Client: The target is a muconolactone isomerase domain-containing protein from Hyphomicrobiales.

Target sequence: MKFLAIAKLQAPREQLAQYMPKEPAATLKLYVDGILEQFWFAENVGPVFLLSVESAEAARVALATLPLTAANLVVYDLLPLGPLVPLGKLIPAA

Starting minibinder: SEEDEDEFVLYWQALAEFINLARALARAEERAEAGLSRRERRRLRRFRRSRAYREAMYEYLLPAFEPFNEEFIRLERAAAAQ

Predicted structure:
């Protein structure tokens, strides 16, 4: 399954900065493990991740390995992404 | 502080760009595989999913990030000063 994870900061940015030396290592781990597929930084929002995991619970477990999330300084809103209605159902048999 | 906040945002932006670069290199390797046999491609896919490959990739990427981040921040600050 695919999820879009959208960051919501729970603390002032200066409090987050003291954790940032550790955040890249944990994020790269998610990438090499195939969990983090793509990463964008959205202006005035923060990180937006495309996650490839088995379920919403698996997504939350993976995100909890990130230091900022483990410290409750960032929470990610999850938006499940699915395929559109299968094209075969939209195409009449004739 | 403001300086810490700027570096914080730049850290996150640098990390996103670094991962985008790693992803682009992986896609380029996939295109190079188009000329390989079905057997060779299957062998490579199995290897890339292995724990050994993922650990090696992590050991490669992690130390490469910090020099990338330093250069990213330097360029961003130089551009902002203009």
């Amino acid at each position: 399954m695919k999820f879009l994870a959208i960051a919501k900061l729970q603390a002032p940015r200066e409090q987050l900065a003291q954790y940032m030396p550790k955040e890249p290592a944990a994020t790269l781990k998610l990438y090499v493990d195939g969990i983090l597929e793509q990463f964008w930084f959205a202006e005035n929002v923060g990180p937006v991740f495309l996650l490839s995991v088995e379920s919403a619970e698996a997504a939350r477990v993976a995100l909890a390995t990130l230091p900022l999330t483990a410290a409750n300084l960032v929470v990610y809103d999850l938006l499940p992404l699915g395929p559109l209605v299968p094209l075969g159902k939209l195409i009449p048999a004739a | 502080s403001e300086e810490d906040e700027d570096e914080f945002v730049l850290y996150w932006q640098a990390l996103a760009e670094f991962i985008n670069l790693a992803r682009a290199l992986a896609r380029a390797e996939e295109r190079a595989e188009a000329g390989l046999s079905r057997r060779e491609r299957r062998r490579l896919r199995r290897f890339r999913r292995s724990r050994a490959y993922r650990e090696a990739m992590y050991e490669y990427l992690l130390p490469a990030f910090e020099p990338f981040n330093e250069e990213f921040i330097r360029l961003e600050r130089a551009a902002a000063a203009q």

Consultant: All structures and binding outcomes here are predictions from modelled complexes, not measurements.

Client: The first variant carries V9D, A16M and R23N. Binder V9 touches target R13 and F41, A16 rests on target F39, and R23 hydrogen-bonds to target Y31 and Q38. What happens?

Consultant: The modelled interface deteriorates sharply, leaving no reliable binding pose. Aspartate puts charge beside an aromatic ring, methionine needs more room, and asparagine lacks arginine's reach. Any could be responsible.

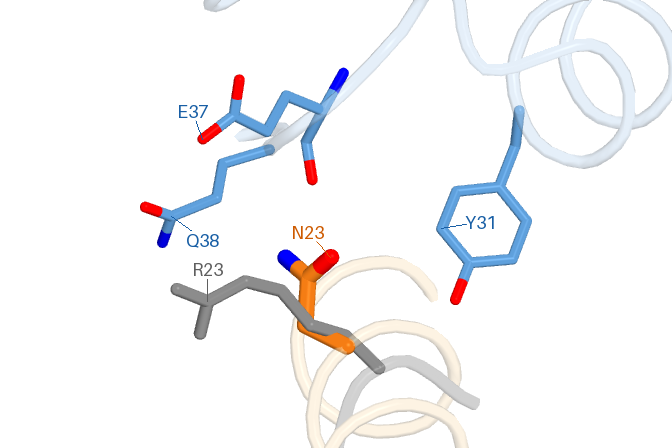
R23N overlaid on the parent's pose near target Y31, E37 and Q38, with the old side chain gray, the new one orange and target residues blue. Throughout, dashed lines are the polar contacts of just the one model drawn; the description keeps to bonds found in a majority of the models.

Client: What about A16V and R23A, at the same contacts with target F39, Y31 and Q38?

Consultant: The pair is predicted to be severely damaging, and the binder cannot be placed with confidence. Branched valine may crowd F39, while alanine cannot make side-chain hydrogen bonds.

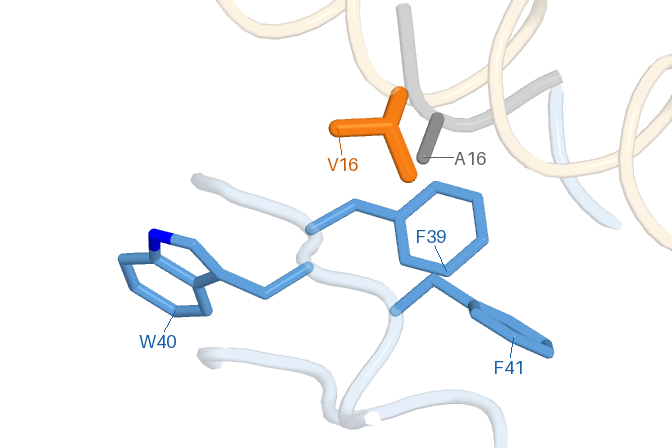
A16V beside target F39, W40 and F41.

Client: Next come D4L, W12F and L15W. Binder D4 grazes target A17, W12 lies against target L9, L16, M20, F41, P47 and L68, and L15 meets target P24, T27, L28 and F39.

Consultant: The modelled interface deteriorates greatly, with no dependable pose. Tryptophan may be too large for leucine's enclosed position, though the other mutations could contribute.

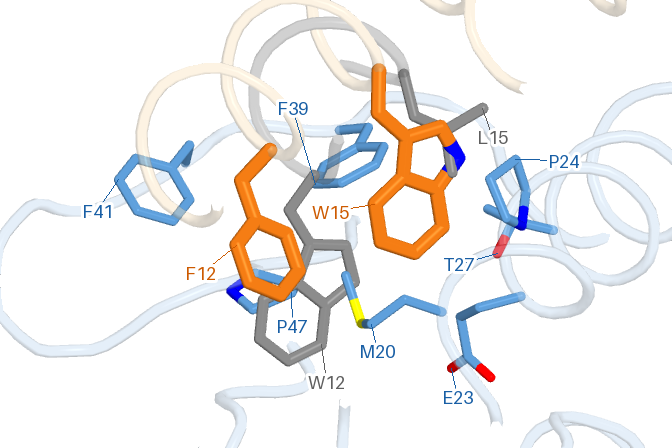
W12F and L15W among target M20, E23, P24, T27, F39, F41 and P47.

Client: And Q13K, A52P and L62V? Binder Q13 touches target F41, L62 touches target A25, and A52 has no lasting target contact.

Consultant: These are predicted to be damaging, so the starting design remains the parent sequence. Binder K13 gains a salt bridge to target E43, and V62 touches A25 and L28, but binder Y58 loses its hydrogen bond to A25's backbone. Proline may distort the third helix, which carries Y58.

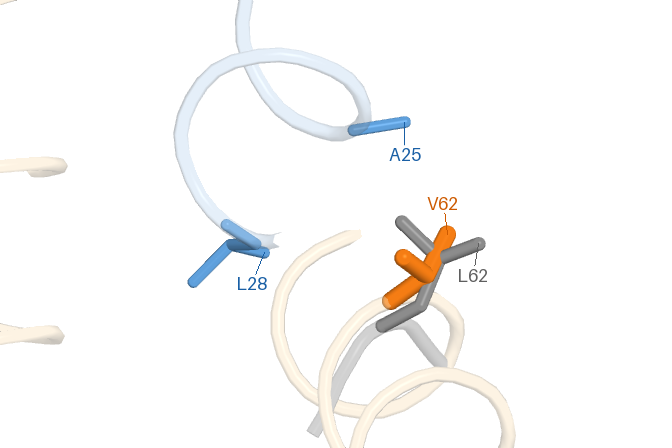
L62V next to target A25 and L28.

Client: What do V9T, W12S and E29V do? Binder V9 contacts target R13 and F41, W12 covers the hydrophobic patch around target P47, and E29 makes no steady target contact.

Consultant: The modelled interface improves, and this becomes the parent sequence. Binder T9 keeps F41 and hydrogen-bonds to R13, S12 touches only F41, and V29 stays off the target. Binder F8 now reaches target L9 and P47. Removing tryptophan may let it settle into that patch, although no mutation is isolated.

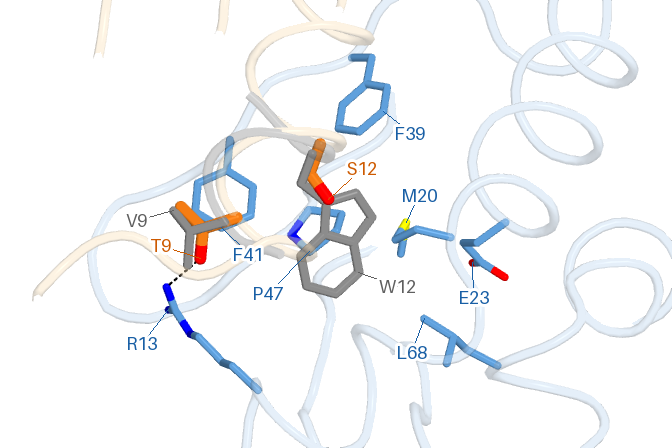
W12S and V9T with target R13, M20, E23, F39, F41, P47 and L68.

Client: Then S12W and L44R? Binder S12 rests on target F41, while L44 has no regular partner on the target.

Consultant: This variant is predicted to be strongly damaging. Binder R44 makes no steady contact. W12 reclaims target M20, P47 and L68, while binder F8 loses target L9, P47 and L68. The two aromatics seem to compete for one patch, though L44R could also affect the fold.

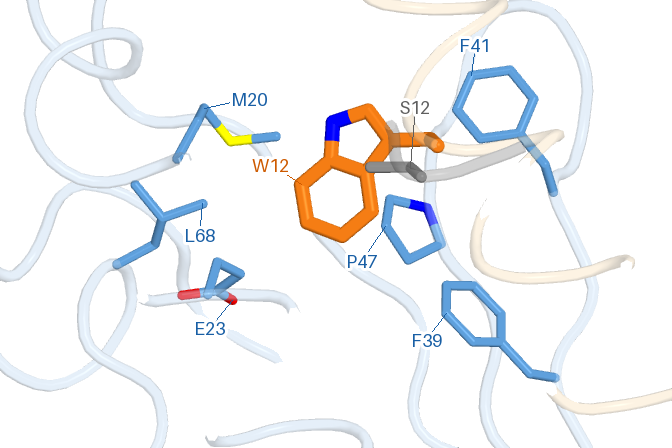
S12W amid target M20, E23, F39, F41, P47 and L68.

Client: Consider S12A, Q13K and Y58L. Binder S12 and Q13 touch target F41. Y58 lies on target L28, K29 and V32 and hydrogen-bonds to the backbone of A25.

Consultant: The modelled interface deteriorates. Binder A12 and K13 retain F41, and K13 again pairs with target E43. L58 keeps the packing but cannot make the hydrogen bond, and binder R54 loses its own to the backbone of target D33. The salt bridge seems insufficient compensation.

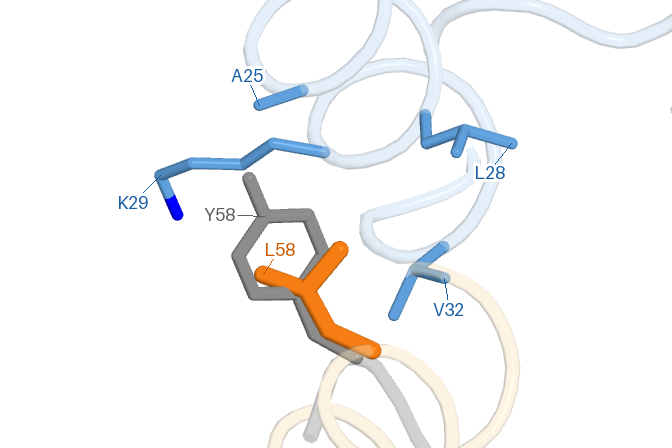
Y58L against target A25, L28, K29 and V32.

Client: How about A16Y, A22Q and F65V? Those binder positions touch target F39, Y31 and P24, respectively.

Consultant: Together they are predicted to be highly damaging, and no convincing pose emerges. Tyrosine may not fit alanine's space, glutamine brings a polar group against Y31, and valine offers P24 less surface.

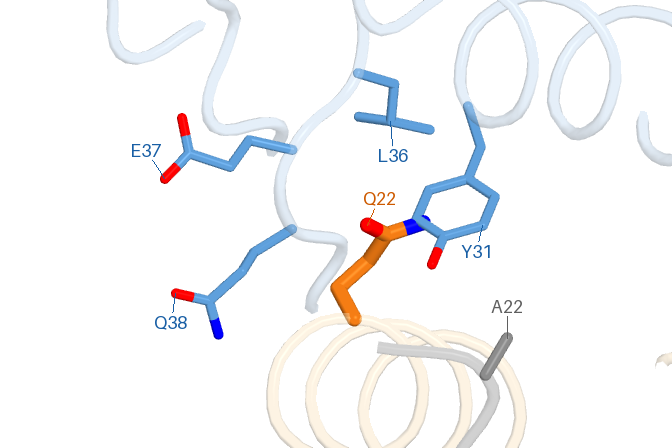
A22Q overlaid on the parent's pose near target Y31, L36, E37 and Q38.

Client: What follows from E7G, F8Y and L61Y? Binder E7 skims target A17 and M20, F8 sits among target L9, R13, L16, M20, P47 and L68, and L61 touches target L28.

Consultant: The modelled interface deteriorates badly, and the binder's placement becomes uncertain. Glycine can weaken a helix, position 8 may have to bury a hydroxyl, and position 61 gains bulk.

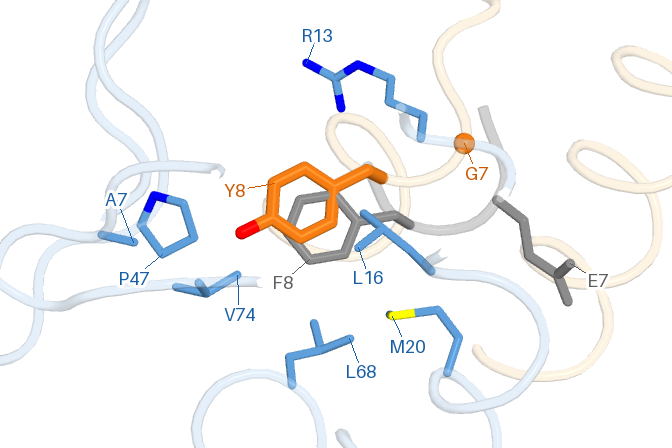
F8Y and E7G near target A7, R13, L16, M20, P47, L68 and V74.

Client: Suppose L61Y comes with F65L instead, altering the contacts with target L28 and P24?

Consultant: That is predicted to be very damaging too, again without a trustworthy pose. The recurrence of L61Y casts suspicion on it, but losing the ring against P24 could also matter.

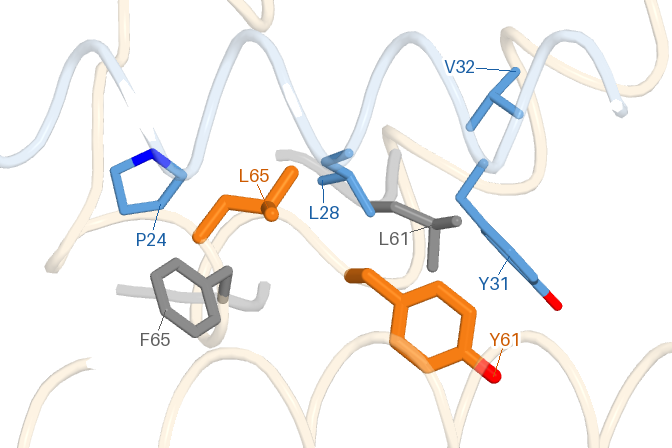
L61Y and F65L overlaid on the parent's pose beside target P24, L28, Y31 and V32.

Client: And N20M, L62I and F65Y? Binder N20 brushes target Q38 and F39, L62 contacts target A25 and L28, and F65 covers target P24.

Consultant: The modelled interface deteriorates steeply. Binder M20 finds no steady contact, while I62 adds target K29 and Y65 adds target L28. However, binder R54 and Y58 lose their hydrogen bonds to the target backbone, and R54 leaves target V32. The new packing may shift the third helix.

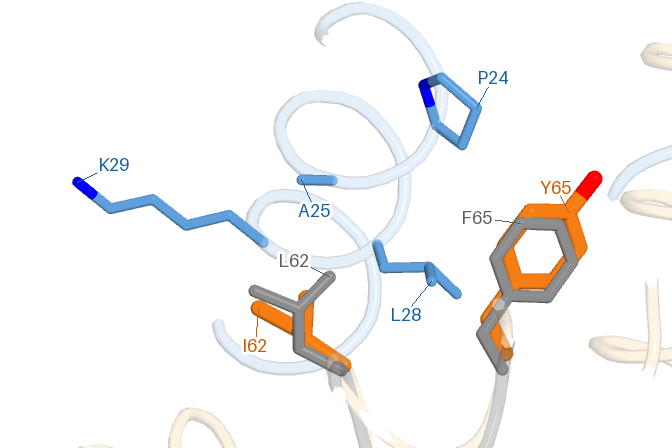
L62I and F65Y alongside target P24, A25, L28 and K29.

Client: What of R54E and M57W? Both binder residues touch target V32, and R54 also contacts target D33 and hydrogen-bonds to its backbone.

Consultant: The prediction is that they are severely damaging, with no well-defined complex. Glutamate would face the like charge of D33, and tryptophan may crowd V32.

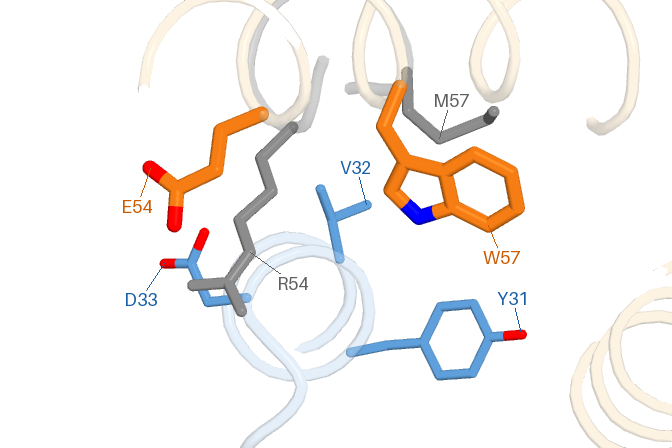
M57W and R54E overlaid on the parent's pose near target Y31, V32 and D33.

Client: Take Q13M, A16E and L61I, whose original residues meet target F41, F39 and L28, respectively.

Consultant: Here the modelled interface deteriorates heavily, yielding no credible pose. Glutamate against F39 is a plausible cause. Every enlargement of binder A16 so far accompanies a large predicted loss, though always alongside other mutations.

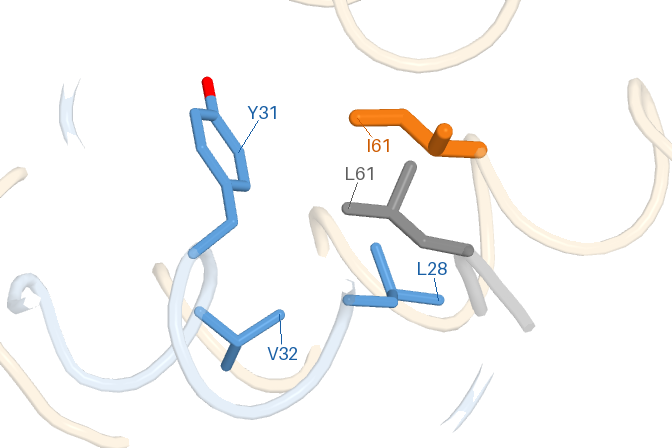
L61I near target L28, Y31 and V32.

Client: How do S12K, I19L and F65M fare? Binder S12 touches target F41, I19 touches target Y31 and F39, and F65 touches target P24.

Consultant: They are predicted to be greatly damaging, and the binding pose is unresolved. Lysine would bring length and charge to the edge of binder F8's hydrophobic patch. The subtler changes in shape cannot be judged separately.

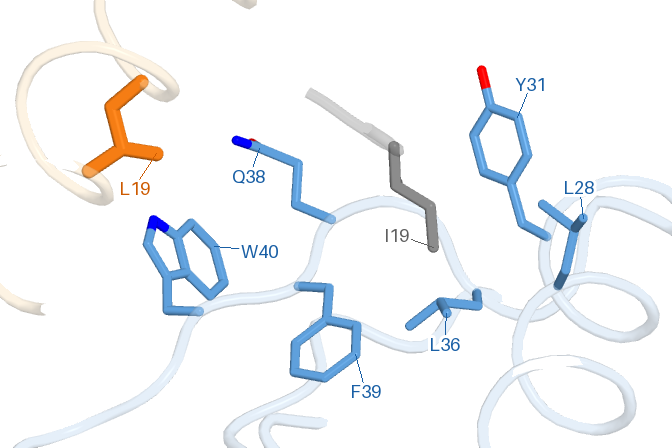
I19L overlaid on the parent's pose among target L28, Y31, L36, Q38, F39 and W40.

Client: What about F8Y, Y58F and L61V? Binder F8 occupies the patch around target P47, Y58 hydrogen-bonds to target A25, and L61 contacts target L28.

Consultant: Modest as these changes look, the modelled interface deteriorates drastically, and no pose is convincing. A hydroxyl enters a greasy site, another disappears from a hydrogen bond, and valine shortens the reach toward L28. Each could contribute.

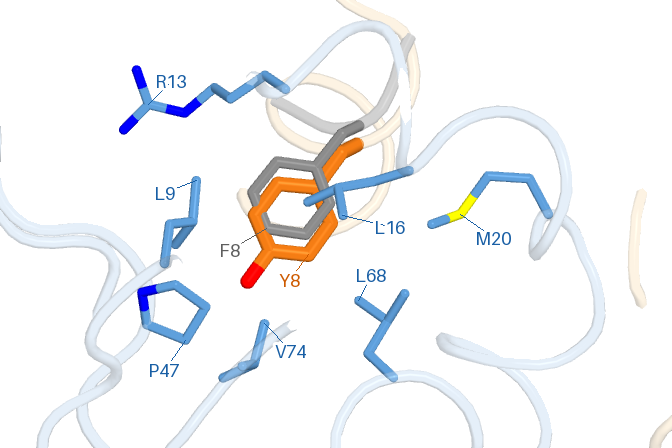
F8Y surrounded by target L9, R13, L16, M20, P47, L68 and V74.

Client: And A22V with P67R? Binder A22 touches target Y31, and P67 has no persistent target contact.

Consultant: This pair is predicted to be advantageous and enters the parent sequence. Binder V22 stays on Y31, while R67 remains off the target. Binder R23 trades its backbone hydrogen bond with Y31 for packing there and a hydrogen bond to target E37's backbone. Binder L15 gains target L28 as L61 loses it. Valine may cover Y31 better, or removing proline may steady the third helix.

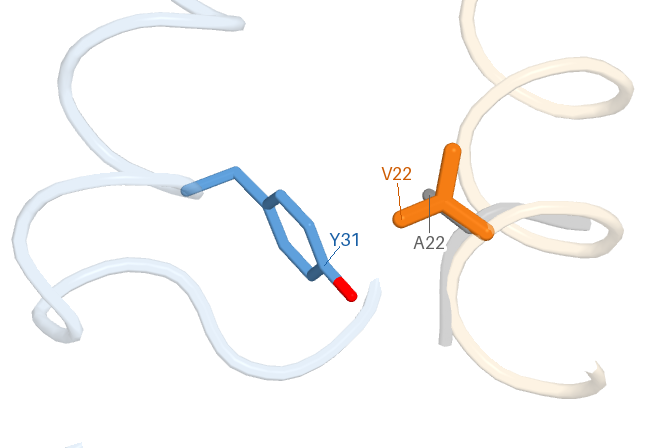
A22V against target Y31.

Client: Which design comes out best overall?

Consultant: That last variant, carrying V9T, W12S, A22V, E29V and P67R. Its modelled interface is confidently placed and greatly improved over the start.

Final sequence: SEEDEDEFTLYSQALAEFINLVRALARAVERAEAGLSRRERRRLRRFRRSRAYREAMYEYLLPAFERFNEEFIRLERAAAAQ

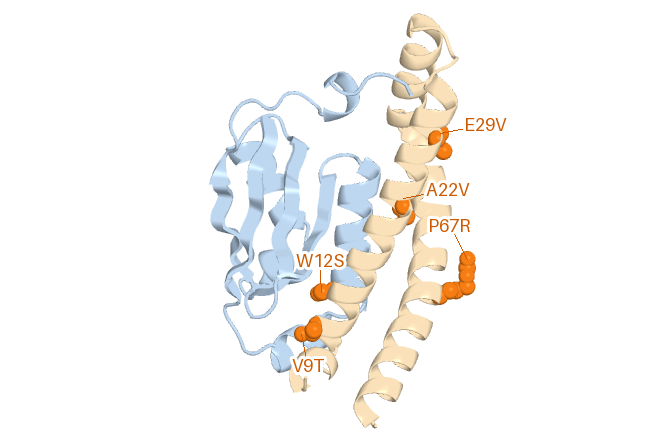
The final complex, with the target pale blue, the binder pale orange and side chains that differ from the start as orange spheres.

Client: So what does this target want from a binder?

Consultant: The predictions favor a largely hydrophobic face formed by the first and third helices, though mutations come in groups, so individual preferences are inferences. On the first helix, they favor phenylalanine at 8 in the patch around target L9, P47 and L68, with small serine at 12 leaving it room and threonine at 9 hydrogen-bonding to target R13. Binder Y11, L15, F18 and I19 cover the surface from target M20 to Y31. Alanine suits position 16 against target F39, valine suits 22 against target Y31, and arginine at 23 reaches target E37 and Q38.

On the third helix, they favor R54 and Y58 for hydrogen bonds to the backbone of target D33 and A25, with M57, L62 and F65 supplying nonpolar contact.

They disfavor bulk at binder positions 12, 15 and 16, tyrosine at 8, negative charge at 54, and replacing L61 or F65. Extra packing or a new salt bridge brings no predicted gain in variants that give up the third helix's hydrogen bonds to the target.